Side-chain recognition between a nanobody and a PWWP domain

The binder covers a patch built from separate parts of the target, a PWWP domain-containing protein from Pancrustacea. On one side, a loop near the N-terminus runs into a short strand. On the other, the end of a helix gives way to the C-terminal tail, and a loop from the middle of the chain borders the patch.

Target sequence: MTEGYKLGDLVWAKMKGFSPWPGRVSIPTPELKHPKKGMSVQCIYFFGTNNYAWIEEHNIKPYQEHKEQLIKSSKSAAFKEACNQIEDYIVHPEVR

Starting nanobody: EVQLVESGGGLVQAGGSLRLSCVASGITDGLGHMAWYRQPPGNERDWVATILNSIKVYADSVKGRFTVSRDNAKNTLYLQMNSLEPEDTATYYCWDRSNRIWGQGTLVTVSS

Residues are numbered sequentially along each chain, without an antibody numbering scheme. In the starting model, the binder's CDR2 lies against target Leu7, Asp9, Leu10, Gln64 and Ile90. The helix end and tail, from target Tyr89 to Val95, also meet His33 of CDR1, Trp95 and Arg97 of CDR3, and framework residues Tyr37, Trp47 and Trp102.

All structures and outcomes here come from computation, and none has been measured in an experiment. Each step mutates the parent sequence, meaning the best design so far, and is judged against it.

Step 1. N53T and V57A both alter CDR2. Binder Asn53 hydrogen-bonds to target Asp9 and the backbone of Leu7, while binder Val57 packs against target Ile90. The predicted outcome is a looser binder, and the parent stays. The variant has no reliable docked position, so its contacts cannot be read. Threonine may not reproduce the amide's bonds and alanine offers less surface, but either mutation could be responsible.

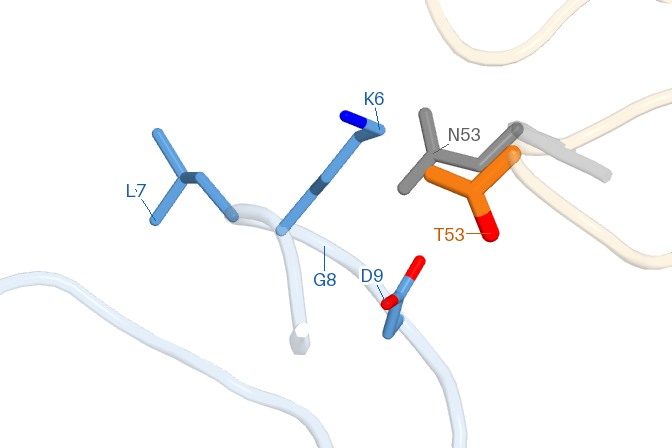
N53T modelled on the parent's pose beside target Lys6 to Asp9, with the old side chain gray, the new one orange and target residues blue, as in all close-ups. The close-ups each come from a single predicted structure, whose polar contacts are dashed; only those that persist from model to model count as bonds in the text.

Step 2. L52F and R97Y introduce aromatic rings. Binder Leu52 rests on target Leu10, and binder Arg97 lies against target Tyr89 while hydrogen-bonding to the backbone of Pro93 and Val95. The pair yields a binder predicted to be looser, and is dropped. No dependable complex emerges. Exposed backbone carbonyls suit a flexible, positively charged donor, a role that tyrosine probably fills poorly.

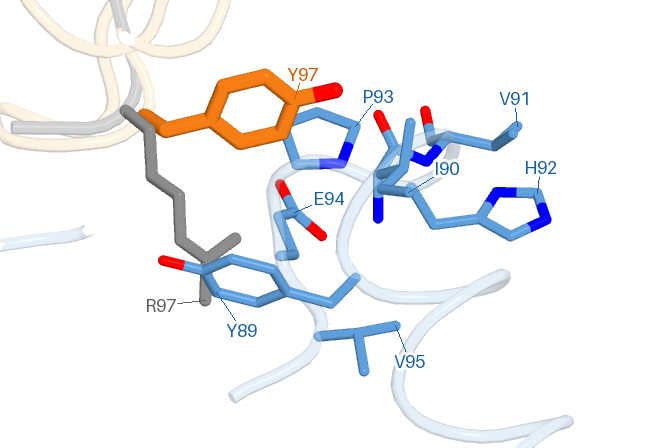
R97Y modelled on the parent's pose, with target Tyr89 to Val95.

Step 3. T50I and R97I replace polar residues with isoleucine. Binder Thr50 both touches target Ile90 and hydrogen-bonds to its backbone, and Arg97 binds the tail. With these mutations, the binder is expected to hold the target less firmly, so neither is kept. Its placement is uncertain. Isoleucine has no side-chain donor, and backbone groups at either site may be left without a partner.

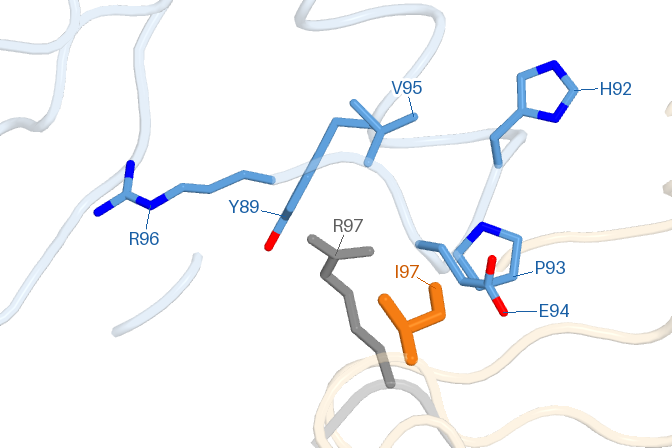
R97I placed on the parent's pose near target Tyr89 and His92 to Arg96.

Step 4. L52M and R97N change the binder residues facing target Leu10 and the tail. The modelled result is likely looser binding, and the parent is retained. The model does not settle on a binding mode. Asparagine can donate hydrogen bonds but lacks arginine's reach and charge, which may matter here, although methionine's share cannot be separated.

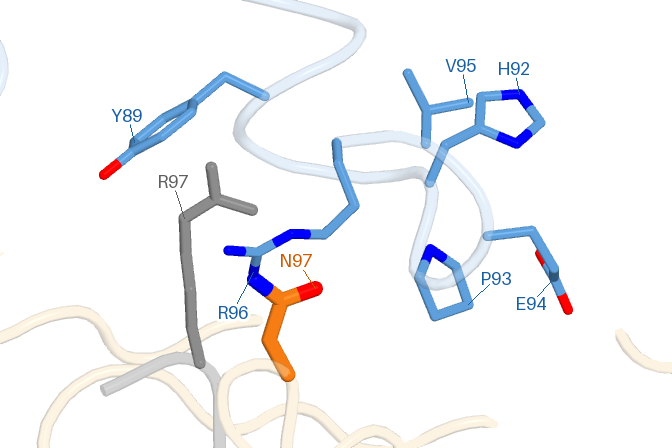
R97N with target Tyr89 and His92 to Arg96.

Step 5. L52H and I55Y alter the CDR2 residues that pack on target Leu10, with Ile55 also touching Gln64. Together they give a predicted looser binder and are set aside. No trustworthy arrangement is found. Larger, more polar rings may fit badly around the aliphatic side chain of Leu10.

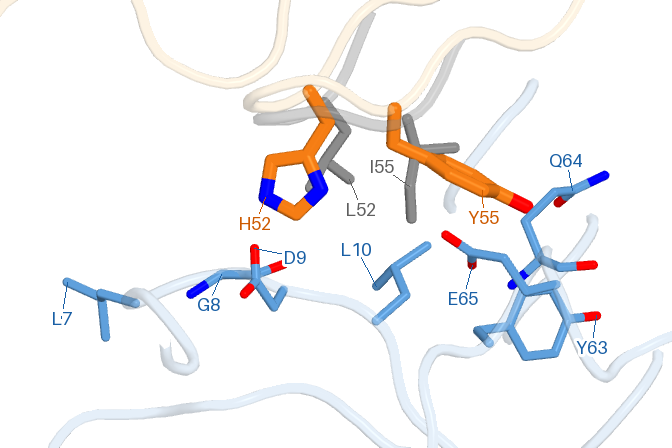
L52H and I55Y modelled on the parent's pose, with target Leu7 to Leu10 and Tyr63 to Glu65.

Step 6. D29Y in CDR1 and S54K in CDR2 replace residues that make no steady contact with the target. With them, the computed hold on the target weakens, and the parent stands. The variant cannot be placed with confidence, and the contacts do not explain why. An effect on loop shape or overall charge is possible.

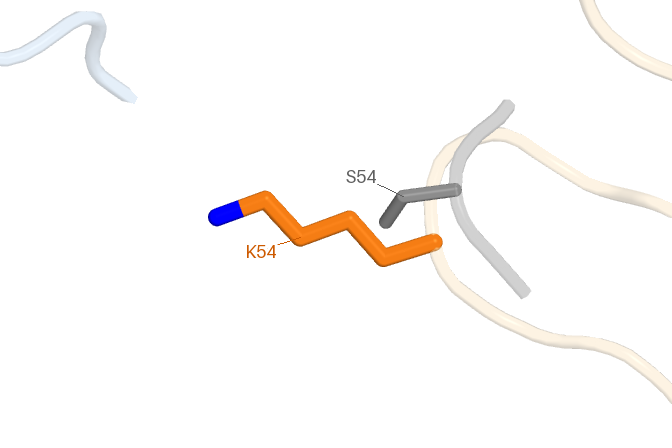
S54K, with no target residue near enough to be drawn.

Step 7. T50L and R97S return to the binder residues that hydrogen-bond to the backbone of target Ile90 and of the tail. The predicted outcome is looser binding, and both are discarded. The docking is again unreliable. Leucine lacks threonine's hydroxyl, and serine is probably too short to reach the tail, so the pair may fail much as that of step 3 does.

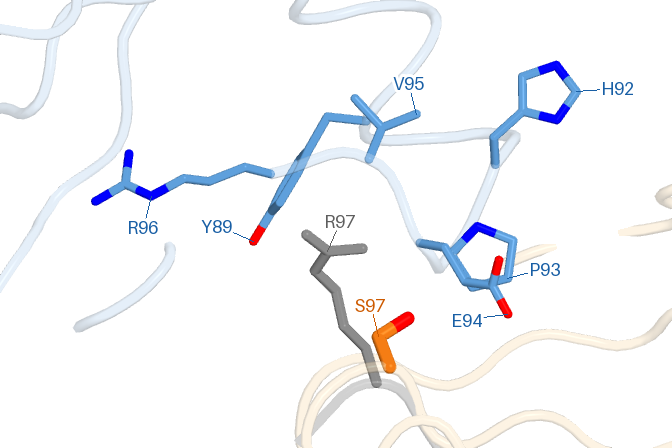
R97S placed on the parent's pose near target Tyr89 and His92 to Arg96.

Step 8. G32I adds a side chain in CDR1, where glycine has no steady target contact, and L52V shortens the residue on target Leu10. The combination yields a binder predicted to be tighter, and becomes the parent sequence. Binder Ile32 now packs against target Leu7, while Val52 keeps the contact with Leu10. The added hydrophobic contact is a plausible source of the gain, though valine may also fit better.

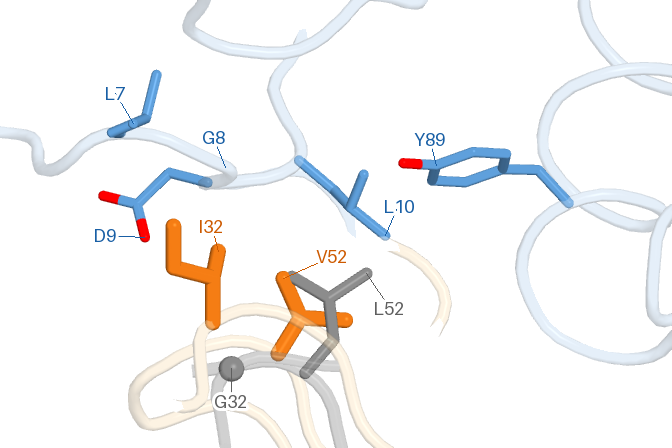
L52V and G32I with target Leu7 to Leu10 and Tyr89.

Step 9. I32L and I55T change the binder residues that now touch target Leu7 and Gln64, respectively. With this pair, the binder is expected to hold the target far less firmly, and the parent is unchanged. No credible complex is obtained. Leucine preserves hydrophobic character but branches differently, while threonine is smaller and more polar, and the available contacts cannot show which change matters.

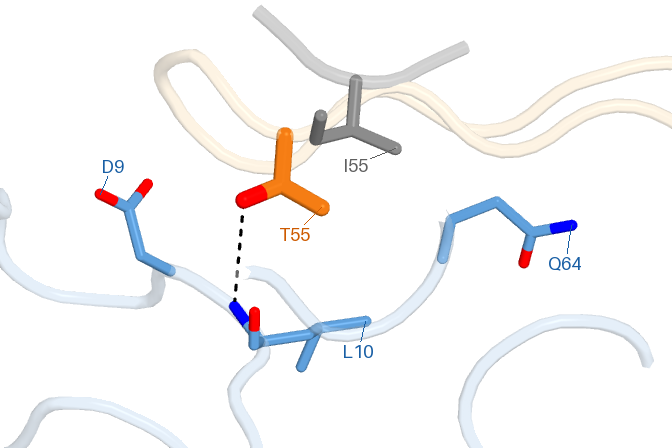
I55T with target Asp9, Leu10 and Gln64.

Step 10. N53I and V57I alter CDR2. In this parent, binder Asn53 packs on target Lys6 besides bonding to Leu7 and Asp9, and Val57 touches Gln64 and Ile90. Binding is predicted to be much looser, so the mutations are not kept. The variant has no well-defined position on the target. Losing the amide's hydrogen bonds is a likely cause, although an effect of Ile57 cannot be excluded.

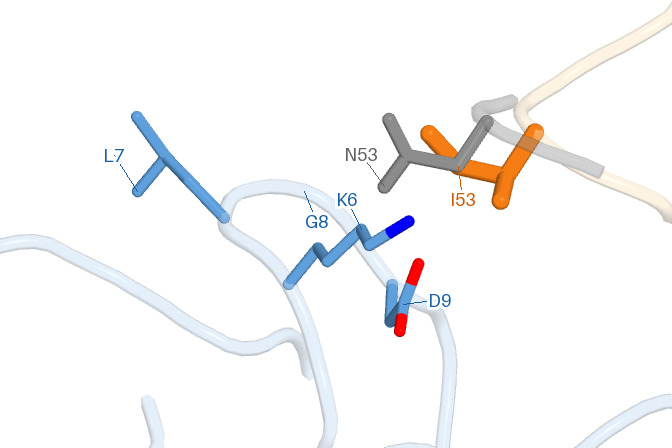
N53I with target Lys6 to Asp9.

Step 11. N53Q lengthens that same amide side chain, and R100K replaces a CDR3 residue that only grazes target Glu94. These conservative mutations yield a far looser binder in the prediction, and are rejected. The complex is again poorly determined. Together with the threonine and isoleucine variants, this suggests that the site needs asparagine's particular length and geometry, though position 53 is never changed alone.

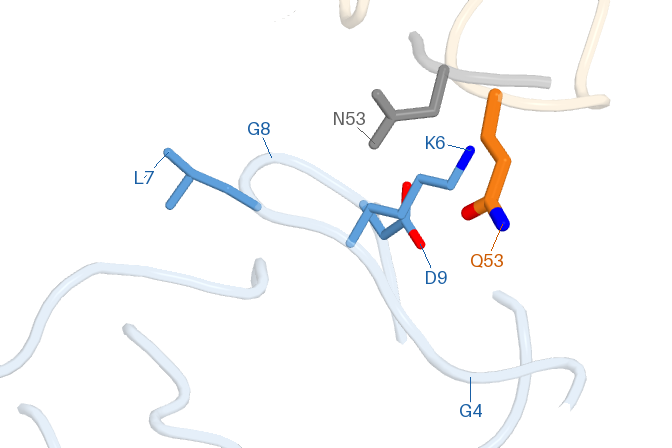
N53Q with target Gly4 and Lys6 to Asp9.

Step 12. V57H is a single mutation at the binder residue that packs on target Gln64 and Ile90. With it, the binder is predicted to hold the target far more firmly, and this variant becomes the parent. His57 retains the packing and adds a hydrogen bond to Gln64. Elsewhere, binder Ile32 gains contact with target Gly8, and Trp47 with Ile90. The imidazole appears to suit a site that is partly polar and partly hydrophobic, offering a bond that alanine, valine and isoleucine cannot make.

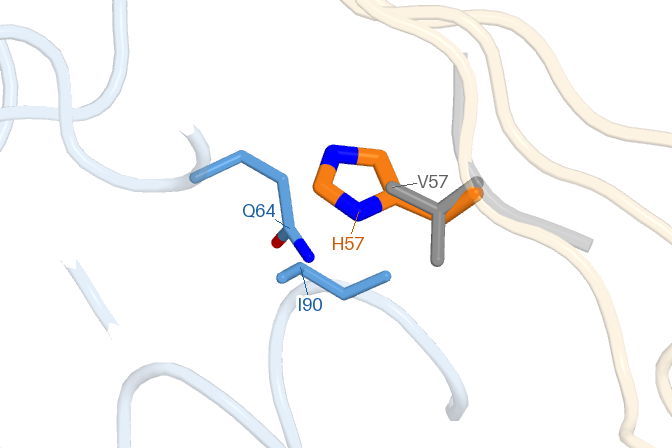
V57H with target Gln64 and Ile90.

Step 13. K56P replaces a CDR2 residue with no steady target contact. R97K replaces the arginine that, in this parent, packs on target Tyr89 and bonds to the backbone of Tyr89, His92 and Val95. The computed outcome is a likely tighter binder, and both mutations are carried forward. Lys97 keeps those interactions and adds the backbone of Pro93, while binder Arg100 loses its bond to that residue. Pro56 just brushes target Gln64. Lysine preserves the reach and charge that the earlier replacements lacked, and proline may stiffen CDR2, but neither can be credited separately.

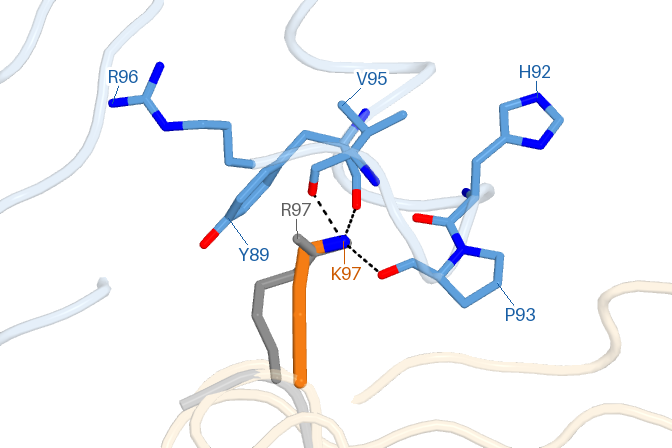
R97K with target Tyr89, His92, Pro93, Val95 and Arg96.

Step 14. I32D and W95H alter the binder residues that pack on target Leu7 and Gly8 and on Pro93, respectively. They give a binder predicted to be much looser, and the parent remains. Asp32 makes no steady contact. His95 still touches Pro93 and bonds to the backbone of Glu94, and binder His33 gains a bond to Tyr89. Binder Lys97 shifts toward target Ile90 and Glu94, giving up its packing on Tyr89 and its bonds to Pro93 and Val95. The new polar contacts apparently do not repay these losses.

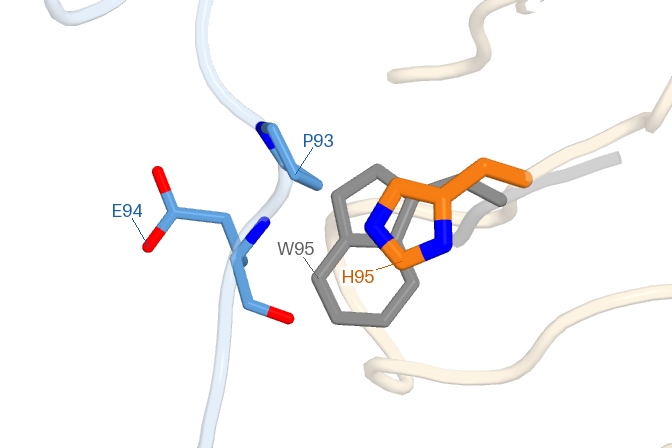
W95H with target Pro93 and Glu94.

Step 15. I32T and K97D change the binder's contact with target Leu7 and Gly8 and its hydrogen-bond donor to the helix end and tail. With them, the modelled hold is far weaker, and neither is adopted. No reliable pose results. A carboxylate is expected to repel the carbonyl oxygens that lysine binds, and threonine offers Leu7 less nonpolar surface.

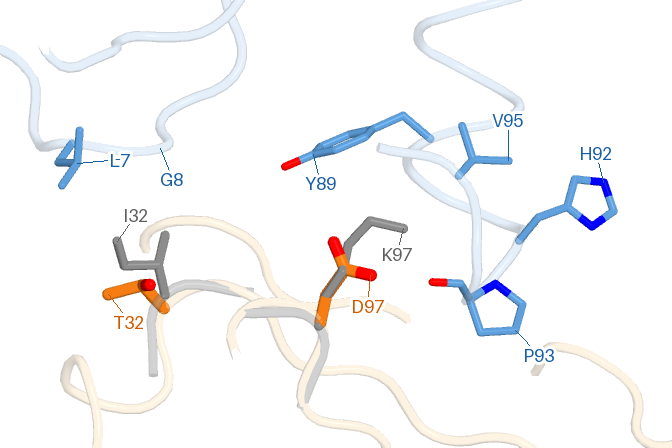
K97D and I32T modelled on the parent's pose, with target Leu7, Gly8, Tyr89, His92, Pro93 and Val95.

Step 16. I32E and W95V again replace the residues on target Leu7 and Gly8 and on Pro93. The predicted outcome is far looser binding, and the parent is kept. Glu32 only skims its neighbours, and Val95 loses steady contact. Binder Lys97 gains a bond to the Ile90 backbone and packing on Pro93, but suffers the same losses as in step 14, while Ile55 picks up contact with Gln64. The recurring shift suggests that the large Trp95 ring helps position the tail against Lys97, though both variants also put an acid at position 32.

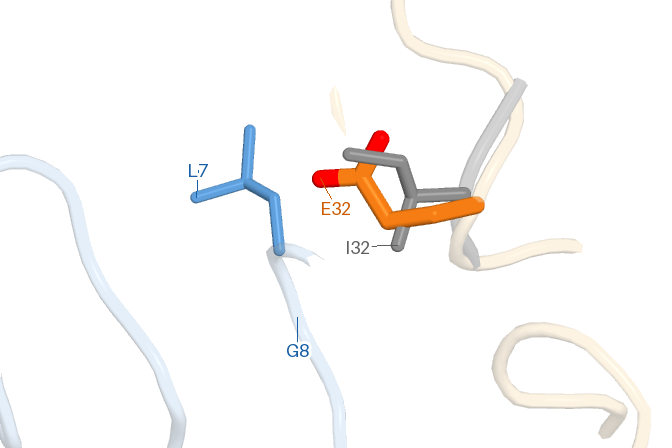
I32E with target Leu7 and Gly8.

Step 17. I32F alone exchanges the isoleucine on target Leu7 and Gly8 for an aromatic residue. It yields a binder predicted to be about equivalent to the parent, which is retained. Phe32 packs on the same target residues. The site seems to accept different hydrophobic shapes without rewarding extra bulk, which hints that I55T contributes to the loss in step 9.

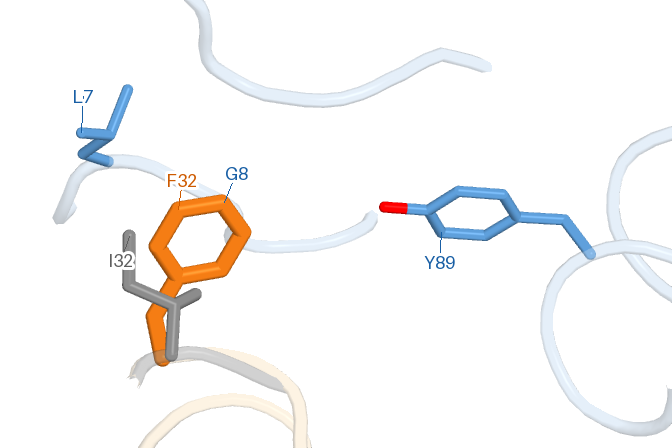
I32F with target Leu7, Gly8 and Tyr89.

The best design overall is that of step 13. It carries G32I, L52V, K56P, V57H and R97K, has a confidently modelled interface, and is predicted to bind far more tightly than the starting nanobody.

Final sequence: EVQLVESGGGLVQAGGSLRLSCVASGITDGLIHMAWYRQPPGNERDWVATIVNSIPHYADSVKGRFTVSRDNAKNTLYLQMNSLEPEDTATYYCWDKSNRIWGQGTLVTVSS

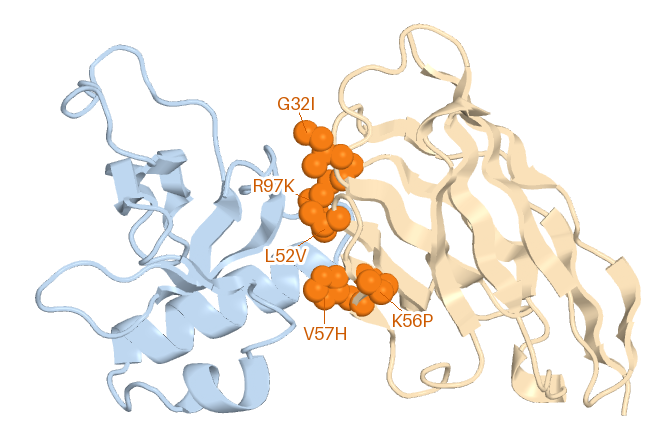
The whole final complex, with the target pale blue, the binder pale orange and side chains that differ from the start as orange spheres.

Along the target's N-terminal loop and strand, the predictions favor a sizeable hydrophobe, isoleucine or phenylalanine, at binder position 32 against Leu7 and Gly8. They also favor a compact aliphatic residue at 52 against Leu10, and asparagine at 53 for Asp9 and the Leu7 backbone. At 57, histidine serves both Gln64 and Ile90, and is the only substantial gain traced to a single mutation.

At the helix end and tail, they favor keeping the hydroxyl of binder Thr50 for the Ile90 backbone, and a long, positively charged donor at 97 for the backbone between target Tyr89 and Val95. Binder Trp95 covers target Pro93, alongside Tyr37 and Trp102, while His33 meets Tyr89 and Trp47 meets Ile90 and Val91; of these aromatics, only Trp95 is tested.

The changes to avoid are inferred from paired mutations and are therefore less certain. They are polar or acidic residues at 32, rings or methionine at 52, purely hydrophobic residues at 50, smaller side chains at 95, neutral or acidic ones at 97, and departures from Asn53 or Ile55.